# Designing a minibinder against tRNA1(Val) (adenine(37)-N6)-methyltransferase

The target is tRNA1(Val) (adenine(37)-N6)-methyltransferase from Actinobacillus pleuropneumoniae serotype 5b.

Target sequence: MTKSQGFQFKQFFIAHDKCAMKVNTDGILLGAIADIRHKRQILDLGTGTGLVAIMLAQRTDENTQISALELEPNAYRQAVENCRNSAFSDRLQVYQGDVLDYHFHQKFDLIVSNPPYFSESLASRSYERDLARAATQSHLDWLLQAKKWLAEQGEISFILPFEAAEKLVEQSRTSCLFCTKICKIITKQGQAAKRMIVSFSAQNVPLEEQELVIYDADNQYTEAFKQLTKAFYLNM

Starting minibinder: MKFQEALEKFINDDKEYQIKIVREKTGEEWFAHNKDALKKFYKENPEIKDEVDDVLDIQGLVTITI

A model of the two together, with the target as the first chain:
């Protein structure tokens, strides 16, 4: 009914008719999985439609404030509208700005990102490979900027395709950030993971590794996936 | 399966899909938020010869990895 203009969840609607970034599975996975325990100040980098920010607002309470940053004007307006129309509007603030050029006067306990990739014409492979390298550098640049806004005990979580996530973890080793969590996301039991949520901290704590399998061998949602997402999807 | 074959299946299905396409080796991504957008994408990008590596479909919200 409303999928061509947005996506309906149990407690909120995300319109995405005004912006290039649409509701997608990576945003839902990040919003459902990110560790909100003891987090009071949360930042969503490259919020797009506001999806992840609104999911985190639903998962938290009156003591938690969610900030969201988006550069693209149409996405920014879409995020503002979606946040305002949600039941959590008093704890959501959307800012317009470039992650690499913006200034926050505060620190954050949790910083999350489902970072954008380039939307590109396929007319030239050489040009496209140059843009892909720029996107990879942009992920590291965003991580390093997040570090500057990170509270001492805070956590940064990015969702990325599997190989991009592995590269970011490797690149982060020279930055005084420690990879503290990896959550491999597997579409169906027995398949290789194609995306990961990777988490970082300024504190050197033992790495926690997890997997999330979405479908079992019988093509049914796993109990783990249902428990993570039942508060969001209408028919879970 | 070839990517173009996968798109044909989504185009010809009675269901509506909201599709994100990711080429993992380059980081390129595309969105097709309804069937008209998917048909347009199919027509405009015949040169994509990649094999489909993964299809994640959660209630019509789809990510295709190539």
């Amino acid at each position: 009914m409303t999928k061509s203009q947005g996506f309906q969840f149990k407690q909120f609607f995300i319109a995405h008719d005004k912006c290039a970034m649409k509701v997608n599975t990576d945003g839902i996975l990040l919003g459902a999985i990110a560790d909100i325990r003891h987090k009071r100040q949360i930042l969503d980098l490259g919020t797009g439609t506001g999806l992840v920010a609104i999911m985190l607002a639903q998962r938290t309470d009156e003591n938690t404030q969610i900030s969201a940053l988006e550069l693209e004007p149409n996405a920014y307006r879409q995020a503002v509208e979606n946040c305002r129309n949600s039941a959590f509007s008093d704890r959501l603030q959307v800012y317009q700005g470039d992650v690499l050029d913006y200034h926050f006067h505060q620190k954050f306990d949790l910083i999350v990102s489902n970072p954008p990739y380039f939307s590109e014409s396929l007319a030239s492979r050489s040009y496209e490979r140059d843009l892909a390298r720029a996107a990879t550098q942009s992920h590291l640049d965003w991580l390093l900027q997040a570090k500057k806004w990170l509270a001492e005990q805070g956590e940064i979580s990015f969702i990325l395709p599997f190989e991009a996530a592995e590269k970011l973890v490797e690149q982060s080793r020279t930055s005084c950030l420690f990879c503290t969590k990896i959550c491999k996301i597997i579409t169906k039991q027995g398949q290789a993971a194609k995306r990961m949520i990777v988490s970082f901290s300024a504190q050197n704590v033992p790495l926690e590794e997890q997997e999330l399998v979405i479908y079992d061998a019988d093509n049914q949602y796993t109990e783990a996936f249902k428990q993570l997402t039942k508060a969001f999807y209408l028919n879970m | 399966m070839k990517f173009q074959e996968a798109l044909e299946k989504f185009i010809n299905d009675d269901k509506e899909y909201q599709i994100k396409i990711v080429r993992e080796k380059t980081g390129e991504e595309w969105f097709a938020h309804n069937k008209d957008a998917l048909k347009k994408f199919y027509k405009e990008n015949p040169e994509i010869k990649d094999e489909v590596d993964d299809v994640l479909d959660i209630q019509g919200l789809v990510t295709i990895t190539i």

Every structure and binding outcome here is predicted by computer, and none is measured.

## Step 1: E29Q

What does E29Q do in the binder's second strand?

Prediction: Predicted binding is improved, and this becomes the running best. E29 lies against target Y117 and hydrogen-bonds to the backbone of Y117 and F118, whereas Q29 only grazes P116 and Y117. Shedding a negative charge may help, but the sparser contacts do not explain the gain.

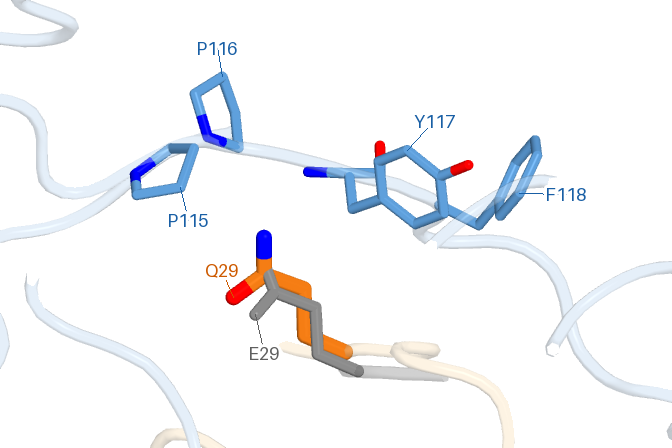
E29Q, with the old side chain gray, the new one orange, and target P115, P116, Y117 and F118 blue. Only one of the repeated predictions is pictured each time, with dashes for its possible hydrogen bonds; only those that persist from model to model count as bonds in the text.

## Step 2: F31S

What happens when F31S removes a ring from the second strand?

Prediction: Predicted binding is probably reduced, so F31 stays. Its ring rests on target A20, M21 and K22, while serine hardly reaches M21. The small polar side chain likely leaves this loop poorly covered.

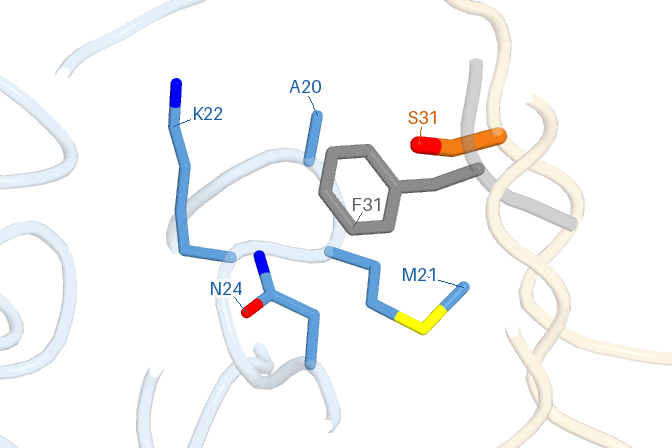
F31S beside target A20, M21, K22 and N24.

## Step 3: T26L/L61S

How does the binder fare with T26L/L61S, in a loop and the fourth strand?

Prediction: Predicted binding is greatly reduced, and both mutations are dropped. In the running best, binder T26 meets target L122, E128 and L131, and binder L61 covers target F7, V23, N24 and T25. The variant cannot be placed reliably. Losing leucine's nonpolar bulk at 61 is a plausible cause, though neither mutation is tested alone.

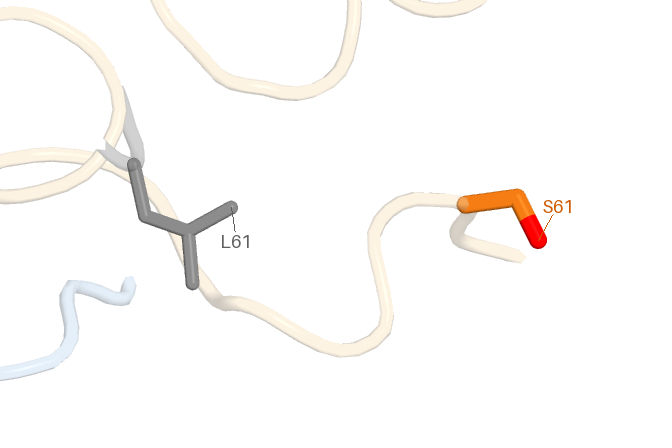
L61S, with the previous binder overlaid on the new pose.

## Step 4: H33L

What comes of making a loop position hydrophobic with H33L?

Prediction: The mutation reduces predicted binding and is discarded. H33 touches target S4 and K22; leucine touches Q5, H16 and K22. Leucine may suit these polar neighbours poorly because its side chain cannot form hydrogen bonds.

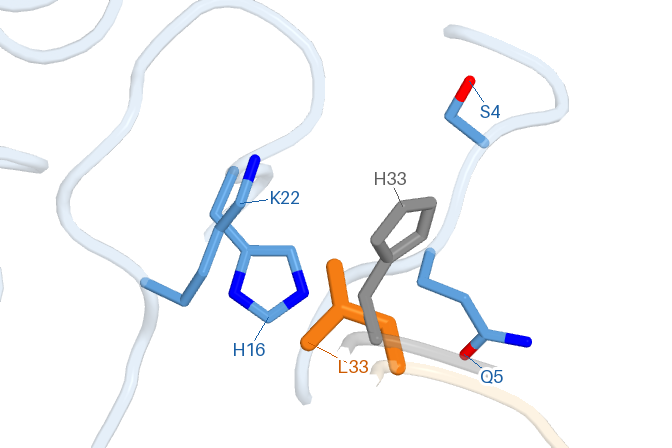
H33L with target S4, Q5, H16 and K22.

## Step 5: H33E/T65D

What if H33E/T65D puts acids in that loop and the fourth strand?

Prediction: With this pair, predicted binding is improved, and both join the running best. E33 stays against target K22, while D65 replaces threonine's hydrogen bond to target R195 with a salt bridge. Matching acids to basic residues probably helps, but the credit cannot be divided.

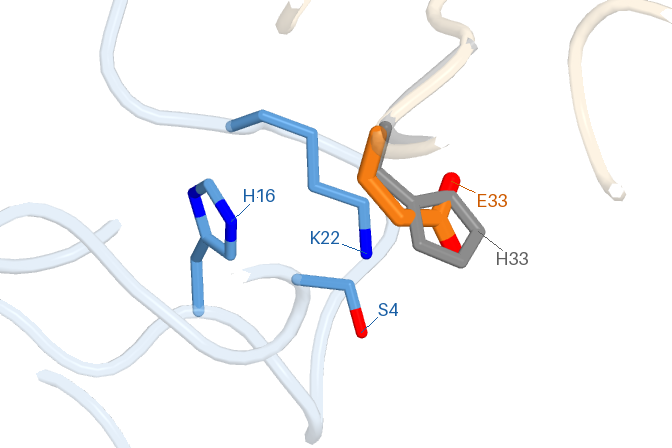
H33E near target S4, H16 and K22.

## Step 6: E28K

How does E28K, a charge reversal in the second strand, turn out?

Prediction: Predicted binding is reduced, and the running best stands. E28 has no lasting partner, whereas lysine lies against target Y117 and L131 and hydrogen-bonds to Y127. Losses elsewhere may outweigh these additions: binder Q18, F31 and L56 lose contact with target G6, M21 and T25, respectively.

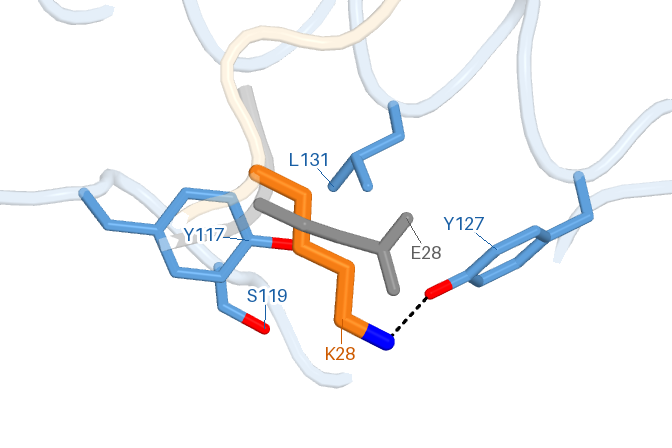
E28K with target Y117, S119, Y127 and L131.

## Step 7: D57F

What does D57F do in the third strand?

Prediction: It sharply reduces predicted binding, so D57 is kept. Both residues hydrogen-bond to target Y215 through their backbone, so the local contact does not explain the drop. Farther away, binder Q18 loses its hydrogen bonds to target G6 and H16.

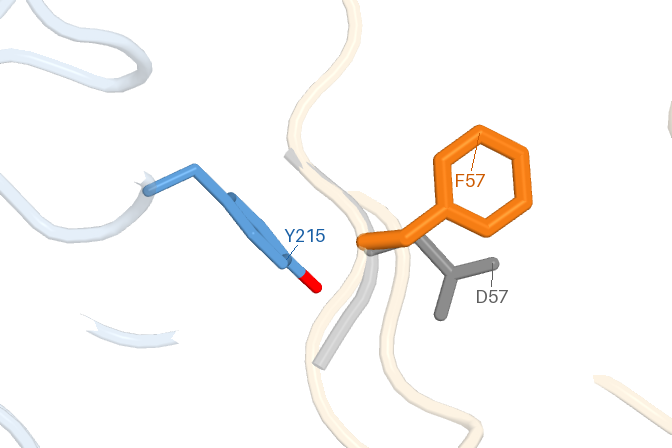
D57F beside target Y215.

## Step 8: K20N/F31K/L61S

What follows from K20N/F31K/L61S, spread over the first, second and fourth strands?

Prediction: Predicted binding is greatly reduced, and none is kept. The binder shifts, and position 20 loses target N24 and its salt bridge to D26. K31 leaves the target's M21 and K22 for backbone pairing with E120 and L122, while S61 only skims target F7, V23 and T25. Both variants containing L61S fare badly, which suggests a need for leucine without proving it.

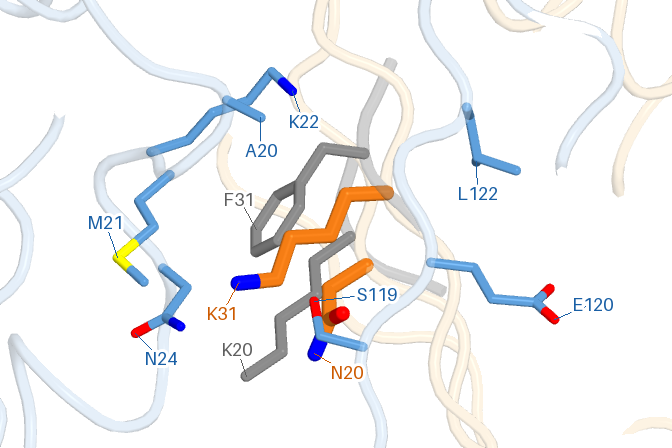
F31K and K20N with target A20, M21, K22, N24, E120 and L122.

## Step 9: D14P/E24L/E28K

How does D14P/E24L/E28K, joining two loop mutations to the earlier charge reversal, compare?

Prediction: Predicted binding is slightly improved, and all three are carried forward. Position 14 has no stable target contact before or after. L24 keeps touching target P161 and gives up a hydrogen bond to the backbone of E163, but removes a negative charge near that acid, possibly easing repulsion. K28, unfavorable alone, now just brushes target F118 and E120. No single mutation can be credited.

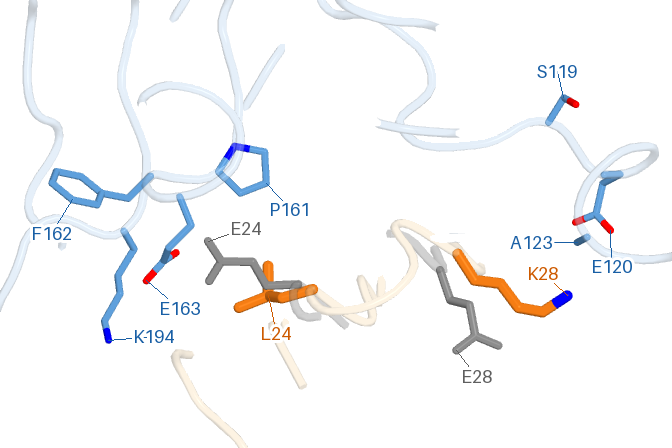
E28K and E24L with target S119, E120, P161, F162 and E163.

## Step 10: V22D/Q29Y/F31L

What is the effect of V22D/Q29Y/F31L across the first two strands?

Prediction: A large reduction in predicted binding rules this set out. Beforehand, binder V22 lightly touches target R195, binder Q29 grazes target Y117 and E120, and binder F31 rests on target M21 and K22. Afterward, no dependable arrangement emerges, so contacts cannot show whether the new charge, the added bulk or the lost ring is responsible.

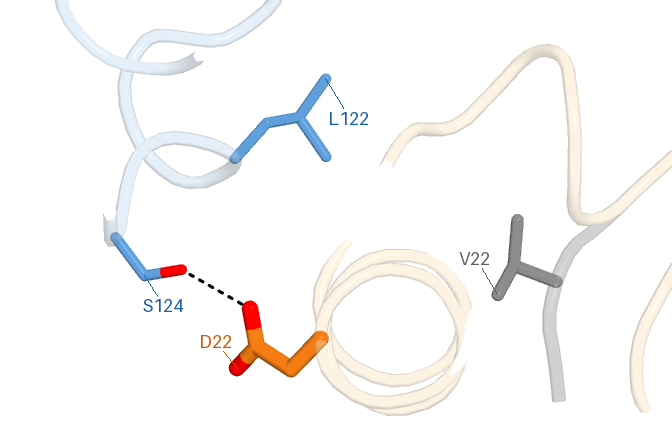
V22D with target L122 and S124, the previous binder overlaid on the new pose.

## Step 11: G27E/E33D/N34D

What about G27E/E33D/N34D, in the second strand and the following loop?

Prediction: A slight improvement in predicted binding makes this the running best. Where glycine grazes target Y117 and F118, E27 reaches A135 and hydrogen-bonds to H139. The shorter D33 forms a salt bridge with target K22, while D34 has no consistent partner. Binder K25 also pairs with target E128. Any of these polar links may contribute.

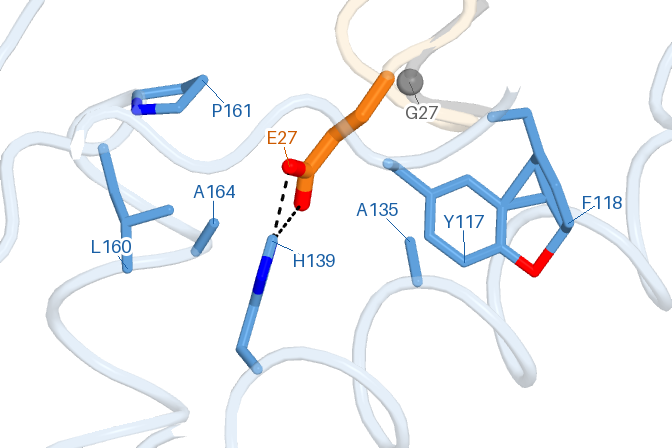
G27E with target Y117, F118, A135 and H139.

## Step 12: Q18S/K20T/D33Y

Where does Q18S/K20T/D33Y, in the first strand and a loop, leave the design?

Prediction: Predicted binding is essentially unchanged, and the running best stays. S18 touches target F7 in place of hydrogen bonds to G6 and H16, and the salt bridges to target D26 and K22 disappear. Y33 spreads over target S4, H16 and K22 and hydrogen-bonds to the backbone of A20, perhaps offsetting those losses.

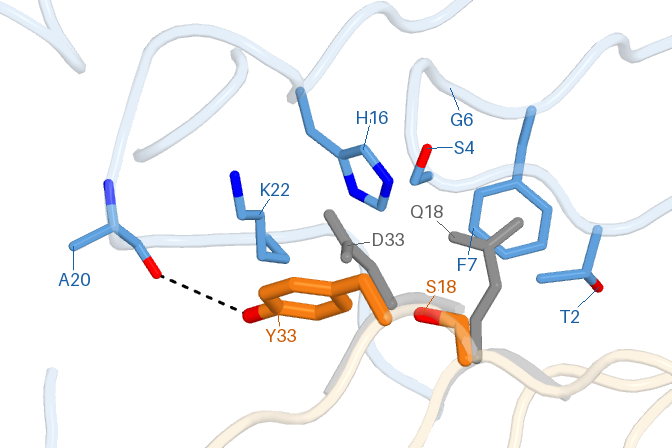
D33Y and Q18S with target S4, G6, F7, H16, A20 and K22.

## Step 13: T63Y

What happens when T63Y enlarges a fourth-strand side chain?

Prediction: Predicted binding is reduced, so T63 remains. Threonine hydrogen-bonds to target T25, whereas tyrosine contacts N24, T25, D26 and R195, with hydrogen bonds to T25 and D26. The binder shifts, however, and its Q18 loses hydrogen bonds to target G6 and H16. The ring seems to fit only by displacing the wider interface.

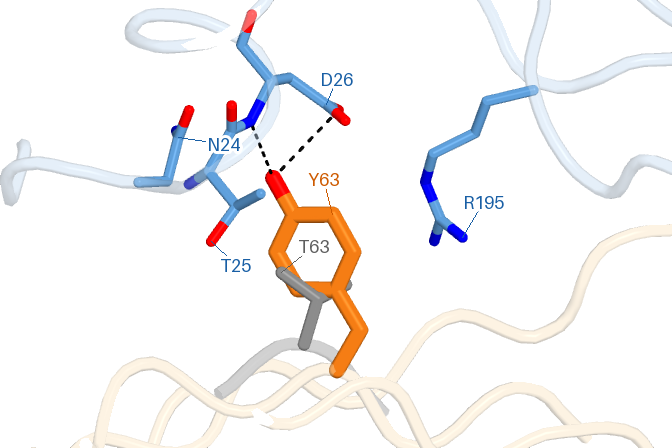
T63Y among target N24, T25, D26 and R195.

## Step 14: F31Y

How does adding a hydroxyl to the second-strand ring with F31Y play out?

Prediction: It leaves predicted binding about unchanged, and F31 is retained. Tyrosine keeps the contacts with target M21 and K22 and adds a hydrogen bond to N24, while binder K25 loses its salt bridge to target E128. The ring itself appears to matter more than the hydroxyl.

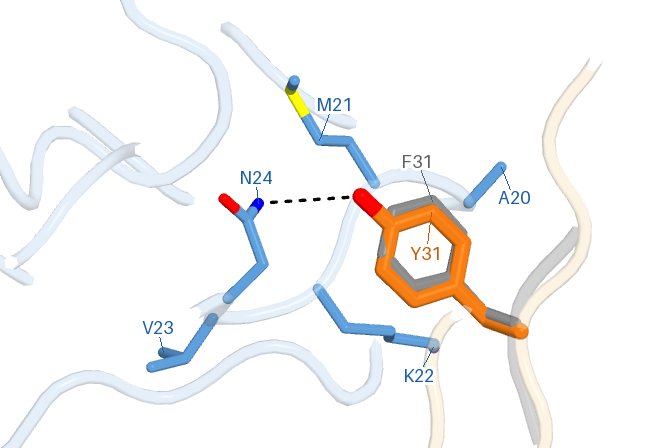
F31Y with target A20, M21, K22, V23 and N24.

## Step 15: K20Q/D33E

What results when K20Q/D33E neutralizes a strand lysine and lengthens a loop acid?

Prediction: Predicted binding is roughly unchanged, and neither mutation is adopted. Q20 still touches target N24 but has no salt bridge to D26, while E33 preserves the one to target K22 and also meets S4. The bridge to D26 therefore looks dispensable in this setting.

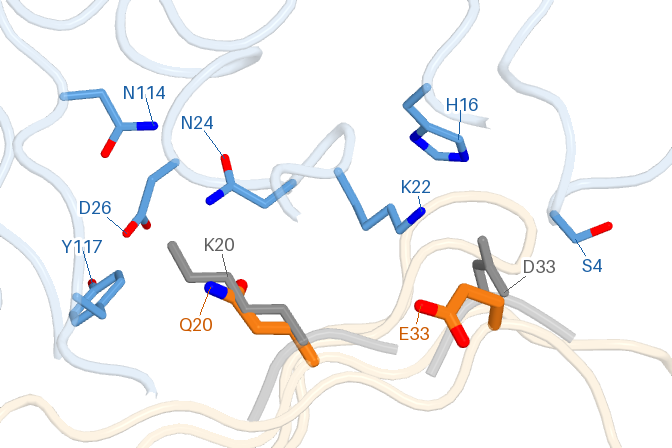
D33E and K20Q with target S4, H16, K22, N24 and D26.

## Step 16: E27L

What does E27L do in the second strand?

Prediction: Predicted binding is greatly reduced, so E27 stays. Glutamate lies against target A135 and H139 and hydrogen-bonds to the histidine; with leucine, the binder's placement becomes uncertain. The lost bond may contribute, but earlier designs manage with glycine, so a branched hydrophobic side chain may itself fit poorly.

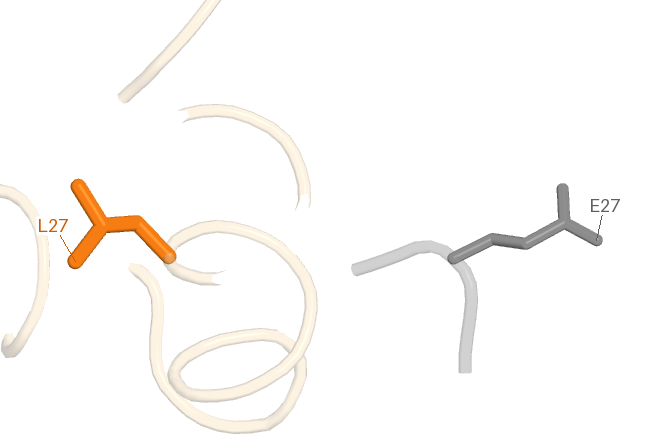
E27L, with the previous binder overlaid on the new pose.

## What does this target want from a binder?

The best design overall carries D14P/E24L/G27E/E28K/Q29 in its edited stretch, the glutamine coming from E29Q, together with H33D/N34D/T65D. Its predicted binding is greatly improved over the start, and its interface is modelled with confidence.

Final minibinder: MKFQEALEKFINDPKEYQIKIVRLKTEKQWFADDKDALKKFYKENPEIKDEVDDVLDIQGLVTIDI

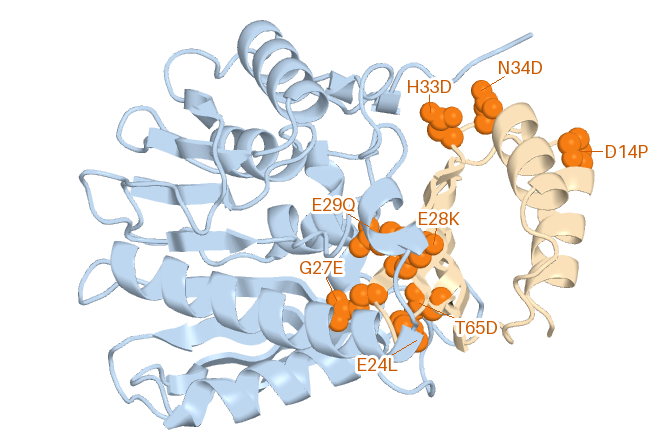
The whole final complex, with the target pale blue, the binder pale orange and side chains that differ from the start as orange spheres.

The predictions favor nonpolar cover for the target stretch from M21 to T25: an aromatic ring at binder position 31 and, probably, leucine at 61. Binder L56 and I58, never mutated, extend that cover to target T187, I214, Y221, F225 and Y233.

Around this patch, the favored design uses complementary polar groups. Binder E27 hydrogen-bonds to target H139, and acids at 33, 53 and 65 meet target K22, K194 and R195. Binder R23 and K25 pair with target E128, and an uncharged residue at 24 avoids like charge near target E163. Positions 18 and 20 tolerate some substitution in the combinations tried.

The predictions argue against leucine at 27 or 33, phenylalanine in place of D57, tyrosine in place of the compact T63, and probably serine at 31. Extra contacts at one position seem to help little when the rest of the interface loosens to make room for them.